Target, a heme-binding protein from Pseudomonadota: MSRSIKRLAAGTAAAACLGLAGAAQADVFNQRMMSMELANDIAEAAVLACREKGHQTSAVVVDRAGNDRAVLRDNLAAVQTIQIAGDKARATVMSGTSSGNFRDNREDIRMEMNHVDGIIMLEGGLPIEVAGSMIGAVGVSGAPGGDLDEECAQAALDSVQERLDFAM

Starting antibody Fv: VH: EVQLQQSGAELVRPGASVKLSCTASGFSETSPGVHWVKQRPEQGLEWIGRINLDEGSTRYAPKFQDKATITADTSSNTAYLQLSSLTSEDTAVYYCTRKDYGKDGQTDYWGQGTTLTVSS VL: DIQMTQTTSSLSASLGDRVTISCRASQDINGYLNWYQQKPDGTVKLLIYYADNLASGVPSRFSGSGSGTDYSLTISNLEQEDIATYFCQQVYRTVPTFGGGTKLEIK

Predicted structure:
């Protein structure tokens, strides 16, 4: 099958056509998506990392579009921490950087952003990356400060780093 | 007027510690982050770290993790940079900075700089 | 850490010239780049934030551009007060880093 489509060696001809088209656009593109299992493992690792530090938190993992992939709330974490953690993750996806860096470097639009549903400009959201490309984000809420939330998120990402490296 | 006033020049011996200060006045709407930056002669600027005055949280560049301690006294609007175990490599000008944001957009305010000289 | 490189350390230009100062990051920083001006007396001022936004109070003859790893500061119609050293800074990751600076002199 794949060599047949290279009738294009055909593959050279197809590549040449794309190259000759210049700034050609694809009507359809490929994009990597995290599995439910990876998302759940990241969320759980974040909650447990915070628990080990004595904090009751929620963790939310979202995909590149900002849709929830995993939502975990520790036993005593306030229900509001689910929305806050999700909004930190969505701020990360929207801004292209951690939610803390977004807050620190785009304070000029903070007043406007505070009116946008589904994002919050607080520390505690980190990108999930494969080969330098963002595939989603994790947000954590419920520790005494957003820096502590972010530490839990980082511990979770560290715990799955080899899996992210092999996902190429 | 908006101002970051830094403490005066320091001349200290190797092995000592020093605590530099940065006092804000005239701010009405500003970022809670107070940043410290080091500049040595003919070198670029190096970010040391920052403290978030609302949360009390700190971050440091790894190079300064064991060298610098950033604290603040919110009642006096003053941030501090403590440098320990001083060596000649710590001879530099140290700046504090705070971001300001308002209707007219973003800018930074920088203190006048504090010259630290470490000499035997 | 993300390294920021300003390959031109010193630049001479005439009054009224258009000057471009370059800055390169060691990886894609997605536009999270600032430009600073340091006057000879040590005074530091933000010129440009987020690659191309003019900071409050900065003359419109200053502009920023670039994306990915390559960024530029342009000064049109150079004036005497523009004698300074210019630094880029990335703020994409937790540890901000600066370029080595480009010293601008009037010849």
């Amino acid at each position: 099958m794949s060599r047949s489509i290279k009738r294009l060696a055909a593959g050279t001809a197809a590549a040449a056509c794309l190259g000759l088209a210049g700034a050609a656009q694809a009507d359809v593109f490929n994009q990597r998506m995290m599995s439910m299992e990876l998302a759940n493992d990241i969320a759980e690792a974040a909650v447990l990392a915070c628990r080990e530090k004595g904090h009751q938190t929620s963790a939310v993992v979202v995909d590149r579009a900002g849709n929830d992939r995993a939502v975990l709330r520790d036993n005593l974490a306030a229900v509001q921490t689910i929305q806050i953690a999700g909004d930190k993750a969505r701020a990360t996806v929207m801004s292209g950087t951690s939610s803390g860096n977004f807050r620190d470097n785009r304070e000029d639009i903070r007043m406007e952003m505070n009116h946008v549903d589904g994002i919050i400009m607080l520390e505690g959201g980190l990108p999930i990356e494969v080969a330098g490309s963002m595939i989603g984000a994790v947000g954590v809420s419920g520790a005494p400060g957003g820096d502590l939330d972010e530490e839990c998120a980082q511990a979770a990402l560290d715990s799955v780093q080899e899996r992210l490296d092999f996902a190429m | 007027e908006v101002q970051l006033q830094q403490s005066g020049a320091e001349l200290v011996r190797p092995g000592a510690s020093v605590k530099l200060s940065c006092t804000a006045s005239g701010f009405s709407e500003t970022s809670p982050g107070v940043h410290w930056v080091k500049q040595r002669p003919e070198q670029g600027l190096e970010w040391i770290g920052r403290i978030n005055l609302d949360e009390g949280s700190t971050r440091y560049a790894p190079k300064f993790q064991d060298k610098a301690t950033i604290t603040a006294d919110t009642s006096s609007n003053t941030a501090y940079l403590q440098l320990s175990s001083l060596t000649s490599e710590d001879t530099a000008v140290y700046y504090c900075t705070r971001k300001d944001y308002g209707k007219d957009g973003q800018t930074d305010y920088w203190g006048q700089g504090t010259t630290l000289t470490v000499s035997s | 850490d993300i390294q920021m490189t300003q390959t031109t350390s010193s630049l001479s230009a005439s009054l009224g010239d258009r000057v471009t100062i370059s800055c390169r990051a060691s990886q894609d920083i997605n536009g999270y780049l600032n430009w600073y001006q340091q006057k000879p007396d040590g005074t530091v001022k933000l010129l440009i934030y987020y690659a191309d936004n003019l900071a409050s109070g900065v003359p419109s003859r200053f502009s920023g551009s670039g994306s990915g790893t390559d960024y530029s500061l342009t000064i049109s119609n150079l004036e005497q007060e523009d004698i300074a050293t210019y630094f880029c800074q990335q703020v994409y990751r937790t540890v901000p880093t600066f370029g080595g600076g480009t010293k601008l002199e009037i010849k």

The site spanned the target's helices and loops at S95–D108 and G145–Q154, plus a stretch from E123 to E129. Numbering is sequential along each chain, and residues without a heavy-chain or light-chain label belong to the target. All complexes were modelled, so every binding outcome is a prediction rather than a measurement.

## Variant 1

Heavy-chain Y101F and Q106E were combined with light-chain V91I. The tyrosine had rested against E107 and D108, the glutamine had grazed D108, and the valine had met N105. The predicted effect was strongly negative. No reliable pose emerged, so any explanation is tentative, but the new glutamate may have been repelled by D108.

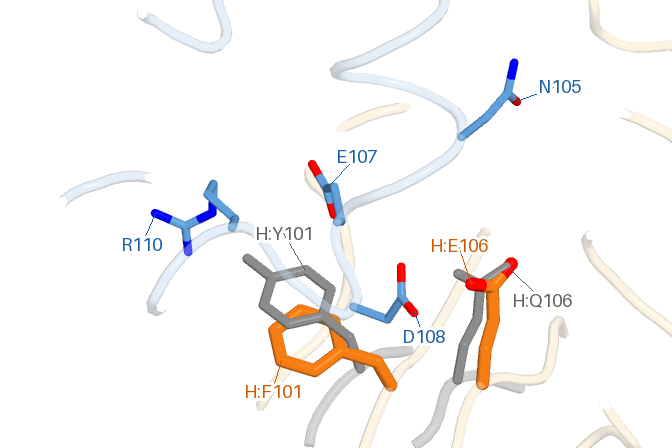
Heavy-chain Y101F and Q106E near N105, E107, D108 and R110, with old side chains in gray, new ones in orange and target residues in blue. Throughout, dashed lines are the polar contacts of just the one model drawn; the text follows the consensus of the predictions, so the two can differ.

## Variant 2

Heavy-chain Q106R and light-chain T94Y replaced residues that only brushed D108 and N101, respectively. The pair was expected to hurt. The pose was again uncertain, leaving the cause unclear, but a positive charge offered no evident remedy here.

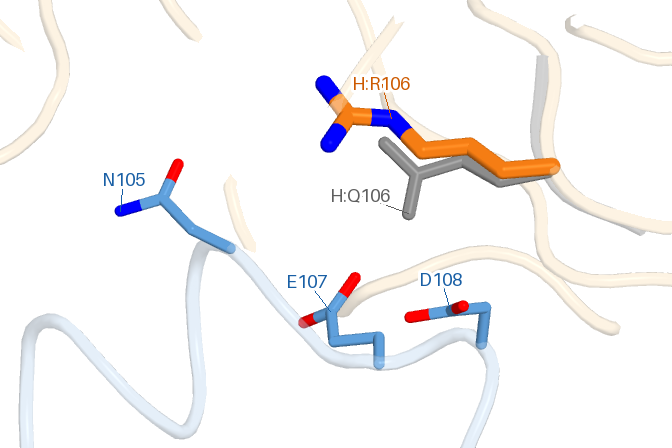
Heavy-chain Q106R near N105, E107 and D108, overlaid on the parent's pose.

## Variant 3

Heavy-chain K99Y changed a lysine at the edge of D104 and N105. It was predicted to be highly deleterious. The model gave no dependable placement; lost charge near D104 or crowding by the ring could have been responsible.

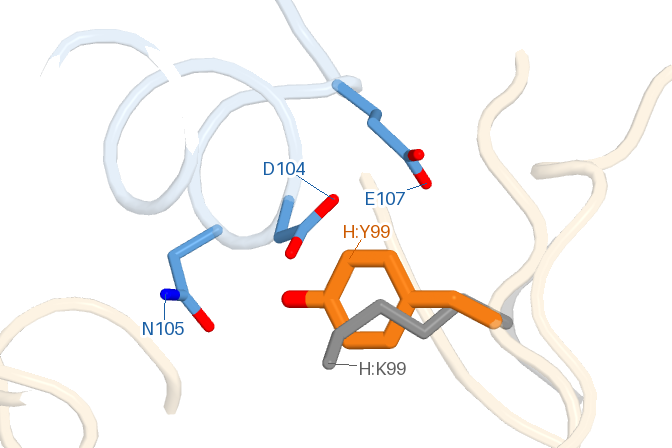
Heavy-chain K99Y near D104, N105 and E107, overlaid on the parent's pose.

## Variant 4

Heavy-chain P32S replaced a CDR-H1 proline in faint contact with E107. The mutation was predicted to be neutral, and the starting design remained the parent. The serine's backbone hydrogen-bonded to E107 while heavy-chain S31 lost its bond there, apparently an even trade.

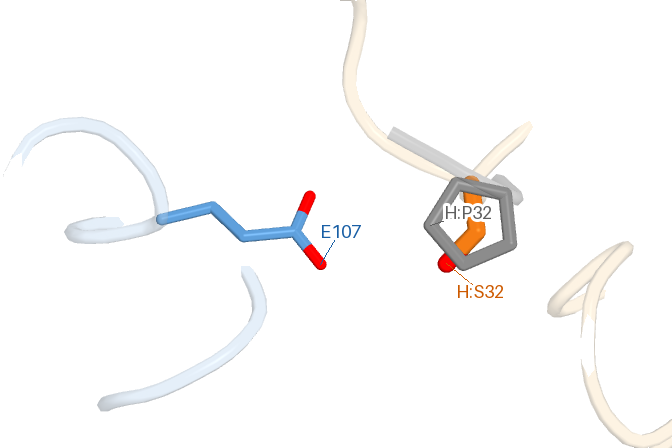
Heavy-chain P32S beside E107.

## Variant 5

Heavy-chain G33Y and Y101F came with light-chain T94Y. The glycine had no consistent contact, the tyrosine lay against E107 and D108, and the threonine skimmed N101. The set was computed to be favorable and became the parent.

The pose shifted. Heavy-chain Y33 hydrogen-bonded to E123 and D147, and heavy-chain N52 and S57 also bonded to D147. Heavy-chain F101 settled against D104 and E107, while light-chain Y94 found no lasting partner. A better hold on D147 may explain the gain, though no single mutation can be credited.

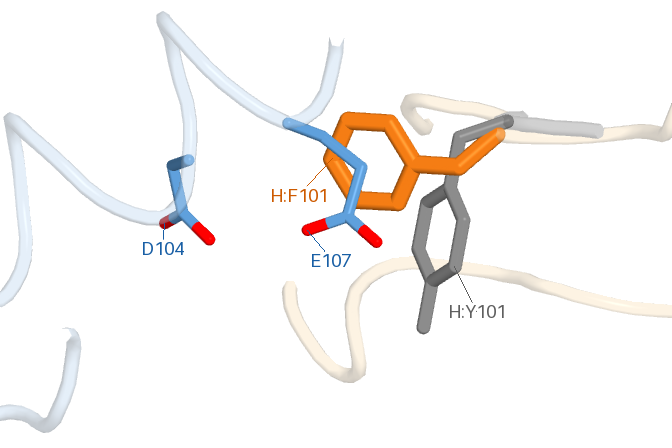
Heavy-chain Y101F beside D104 and E107, with the two binders superimposed.

## Variant 6

Heavy-chain F101P joined light-chain Y50R and D52F. The phenylalanine had covered D104 and E107, the tyrosine had leaned on R106, and the aspartate had no regular partner. The combination was expected to hurt badly.

The proline met E107 and D108 instead, light-chain F52 stayed unengaged, and heavy-chain N52 lost its bond to D147. Light-chain R50 lay against R106, so charge repulsion may have added to the cost of losing both aromatic contacts.

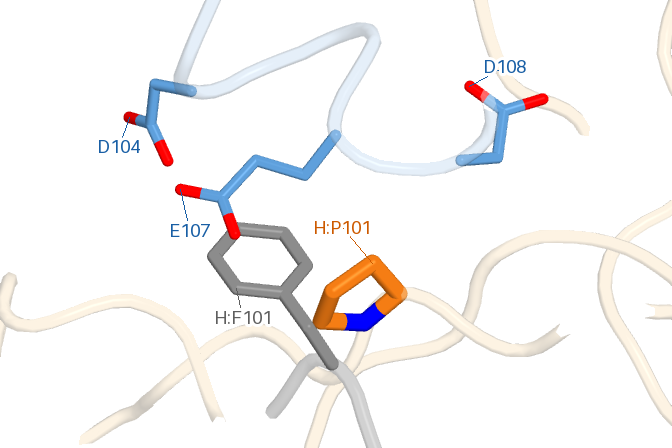
Heavy-chain F101P near D104, E107 and D108.

## Variant 7

Heavy-chain S31G accompanied light-chain Y49L and R93N. The serine had grazed D104 and the tyrosine had contacted D108, while the arginine had bonded to the G96 backbone and formed a salt bridge with E129. The predicted effect was sharply negative.

In a shifted pose, the glycine brushed E107, the leucine lost contact, and the asparagine made only a backbone bond to N101. Losing the E129 bridge plausibly mattered, as did losing the bonds from heavy-chain N52 and S57 to D147.

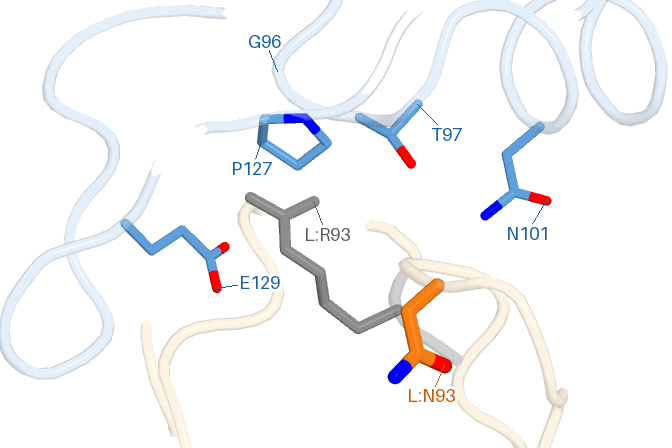
Light-chain R93N near G96, T97, N101, P127 and E129.

## Variant 8

Heavy-chain Y33R replaced the tyrosine that hydrogen-bonded to E123 and D147. It was predicted to be beneficial and was carried forward.

The arginine formed salt bridges with D104, D147 and E150. Heavy-chain R50 also gained a bridge to E150, and heavy-chain E55 reached L148. A long, positive side chain probably suited this cluster because it could link carboxylates from separate helices while offsetting their charge.

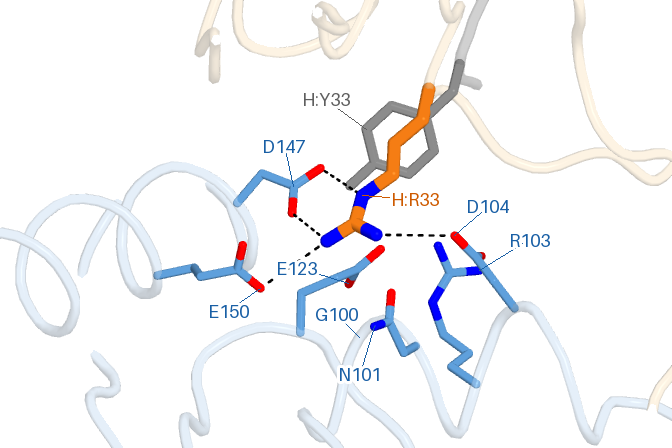
Heavy-chain Y33R among D104, E123, D147 and E150.

## Variant 9

Light-chain Y92M removed a ring that lay along G96 and T97 and bonded to the G96 backbone. The computed effect was neutral, so the parent stayed. Methionine kept only the position's backbone bond to T97, suggesting that the ring was dispensable.

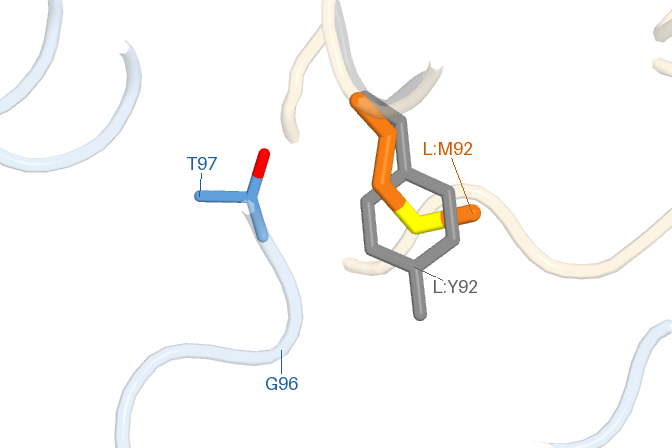
Light-chain Y92M beside G96 and T97.

## Variant 10

Heavy-chain T30D, P32S and R33Y were made together. Of the old residues, only the arginine engaged the target steadily, through D104, D147 and E150. The variant was computed to be very unfavorable.

The aspartate and serine found no partners, and the tyrosine bonded to E123. Heavy-chain R50 also lost its bridge to D147, so poorer charge pairing was a likely contributor.

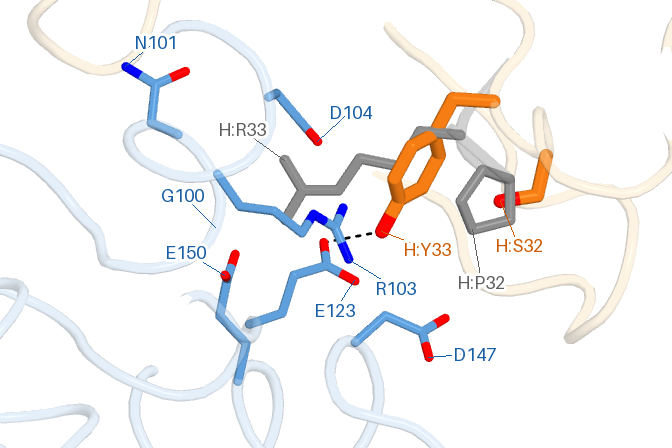
Heavy-chain R33Y and P32S, with D104, E123, D147 and E150.

## Variant 11

Heavy-chain E55Y was combined with light-chain N30W and R93Y. The glutamate had bonded to the backbone of G146, D147 and L148, the asparagine had skimmed S95 and G96, and the arginine had bridged to E129. These mutations were expected to hurt.

Heavy-chain Y55 bonded to the P144 backbone instead. The tryptophan lay against S95 and G96, but light-chain Y93 only grazed N101, and heavy-chain R33 lost its bridge to D147. The added aromatic surface apparently could not replace the polar contacts.

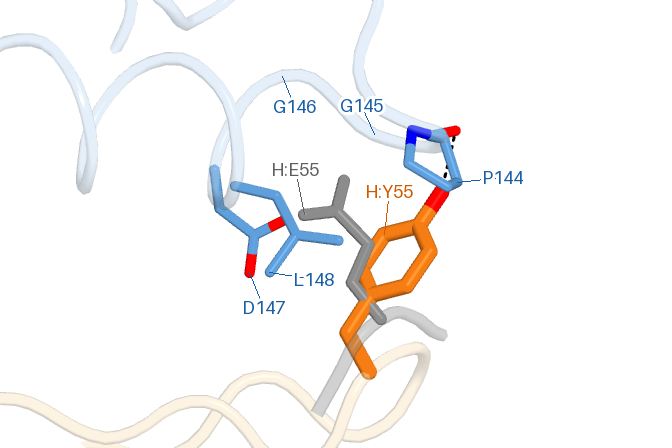
Heavy-chain E55Y along P144 to L148.

## Variant 12

Heavy-chain S57A was paired with light-chain Y92E. The serine had nestled against D147, L148 and E151, and the tyrosine against G96 and T97. The predicted effect was positive, making this the new parent.

Alanine kept the serine's neighbors, and glutamate kept only the backbone bond to T97. A methyl group might suit L148 better than a hydroxyl, but the contacts did not explain the gain, and neither mutation was tested alone.

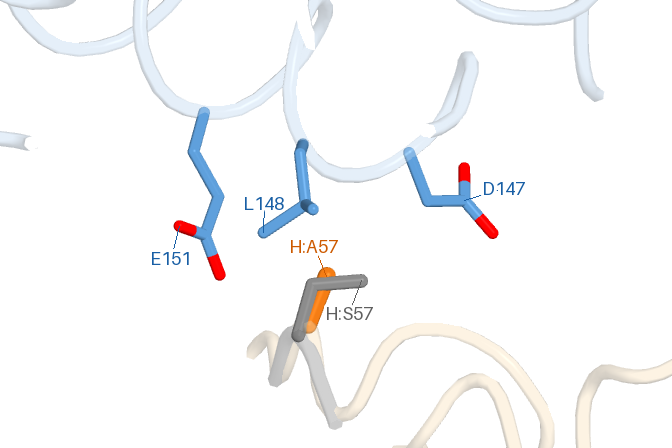
Heavy-chain S57A against D147, L148 and E151.

## Variant 13

Heavy-chain P32S and R33Y replaced an unengaged proline and the arginine that now met G100 and N101 as well as D104, D147 and E150. The pair was predicted to be strongly deleterious.

The serine made no steady contact, and the tyrosine bonded to E123 and rested on D147. Heavy-chain E55 lost its bonds to the G146 and D147 backbone, suggesting that the disruption spread to CDR-H2.

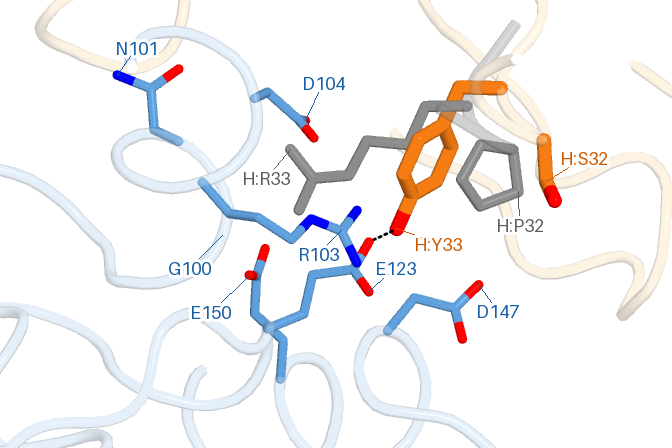
Heavy-chain R33Y and P32S, with G100, N101, D104, E123, D147 and E150.

## Variant 14

Heavy-chain R33Y alone removed the same arginine from D104, D147 and E150. It was computed to be unfavorable.

Tyrosine hydrogen-bonded to E123 and D147 but could not form salt bridges, which likely explains the loss. The penalty was smaller than in variant 13, suggesting that heavy-chain P32 mattered in this setting, perhaps by stiffening the loop.

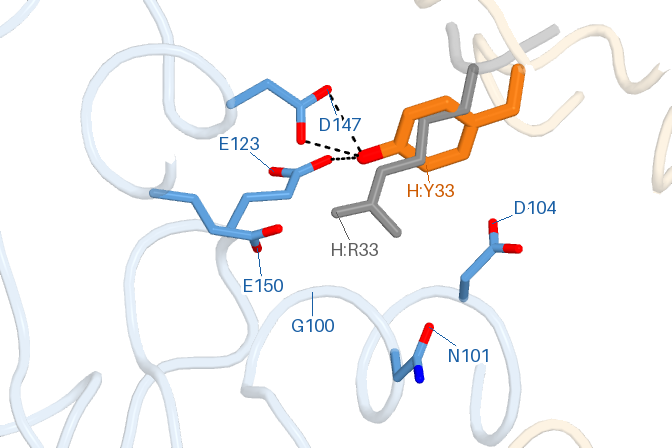
Heavy-chain R33Y among D104, E123, D147 and E150.

## What the target wants

The best design was variant 12, predicted to bind far better than the start, with a confidently modelled interface. It carried heavy-chain G33R, S57A and Y101F, plus light-chain Y92E and T94Y.

Final sequence: VH: EVQLQQSGAELVRPGASVKLSCTASGFSETSPRVHWVKQRPEQGLEWIGRINLDEGATRYAPKFQDKATITADTSSNTAYLQLSSLTSEDTAVYYCTRKDFGKDGQTDYWGQGTTLTVSS VL: DIQMTQTTSSLSASLGDRVTISCRASQDINGYLNWYQQKPDGTVKLLIYYADNLASGVPSRFSGSGSGTDYSLTISNLEQEDIATYFCQQVERYVPTFGGGTKLEIK

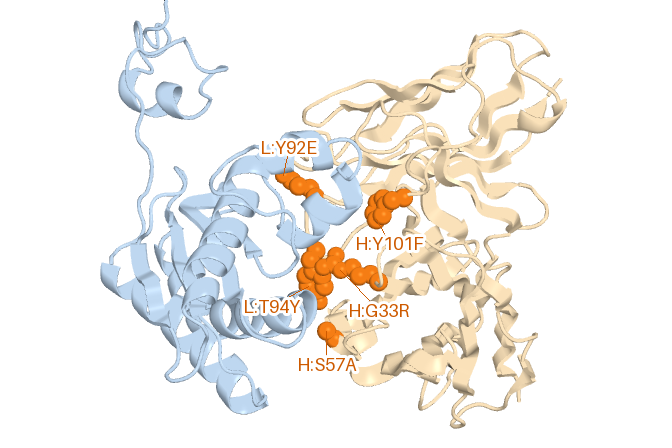
The final complex, with the target in pale blue, the binder in pale orange and mutated side chains as orange spheres.

Above all, the predictions favored arginine at heavy-chain 33, facing D104, D147 and E150, with heavy-chain R50 and R59 adding salt bridges nearby. They also favored lysine over tyrosine at heavy-chain 99, beside D104.

Evidence from combined mutations was less direct. It supported a small residue at heavy-chain 57, aromatic rings at heavy-chain 101 and light-chain 50, and arginine at light-chain 93 to pair with E129. It also supported glutamate at heavy-chain 55, bonding to the G146–L148 backbone despite the like charge of D147. Light-chain 92 tolerated varied side chains while keeping its backbone bond to T97.

The predictions argued against trading these charged contacts for aromatic bulk and, more tentatively, against charging heavy-chain 106, placing arginine against R106, or removing the proline that preceded heavy-chain position 33.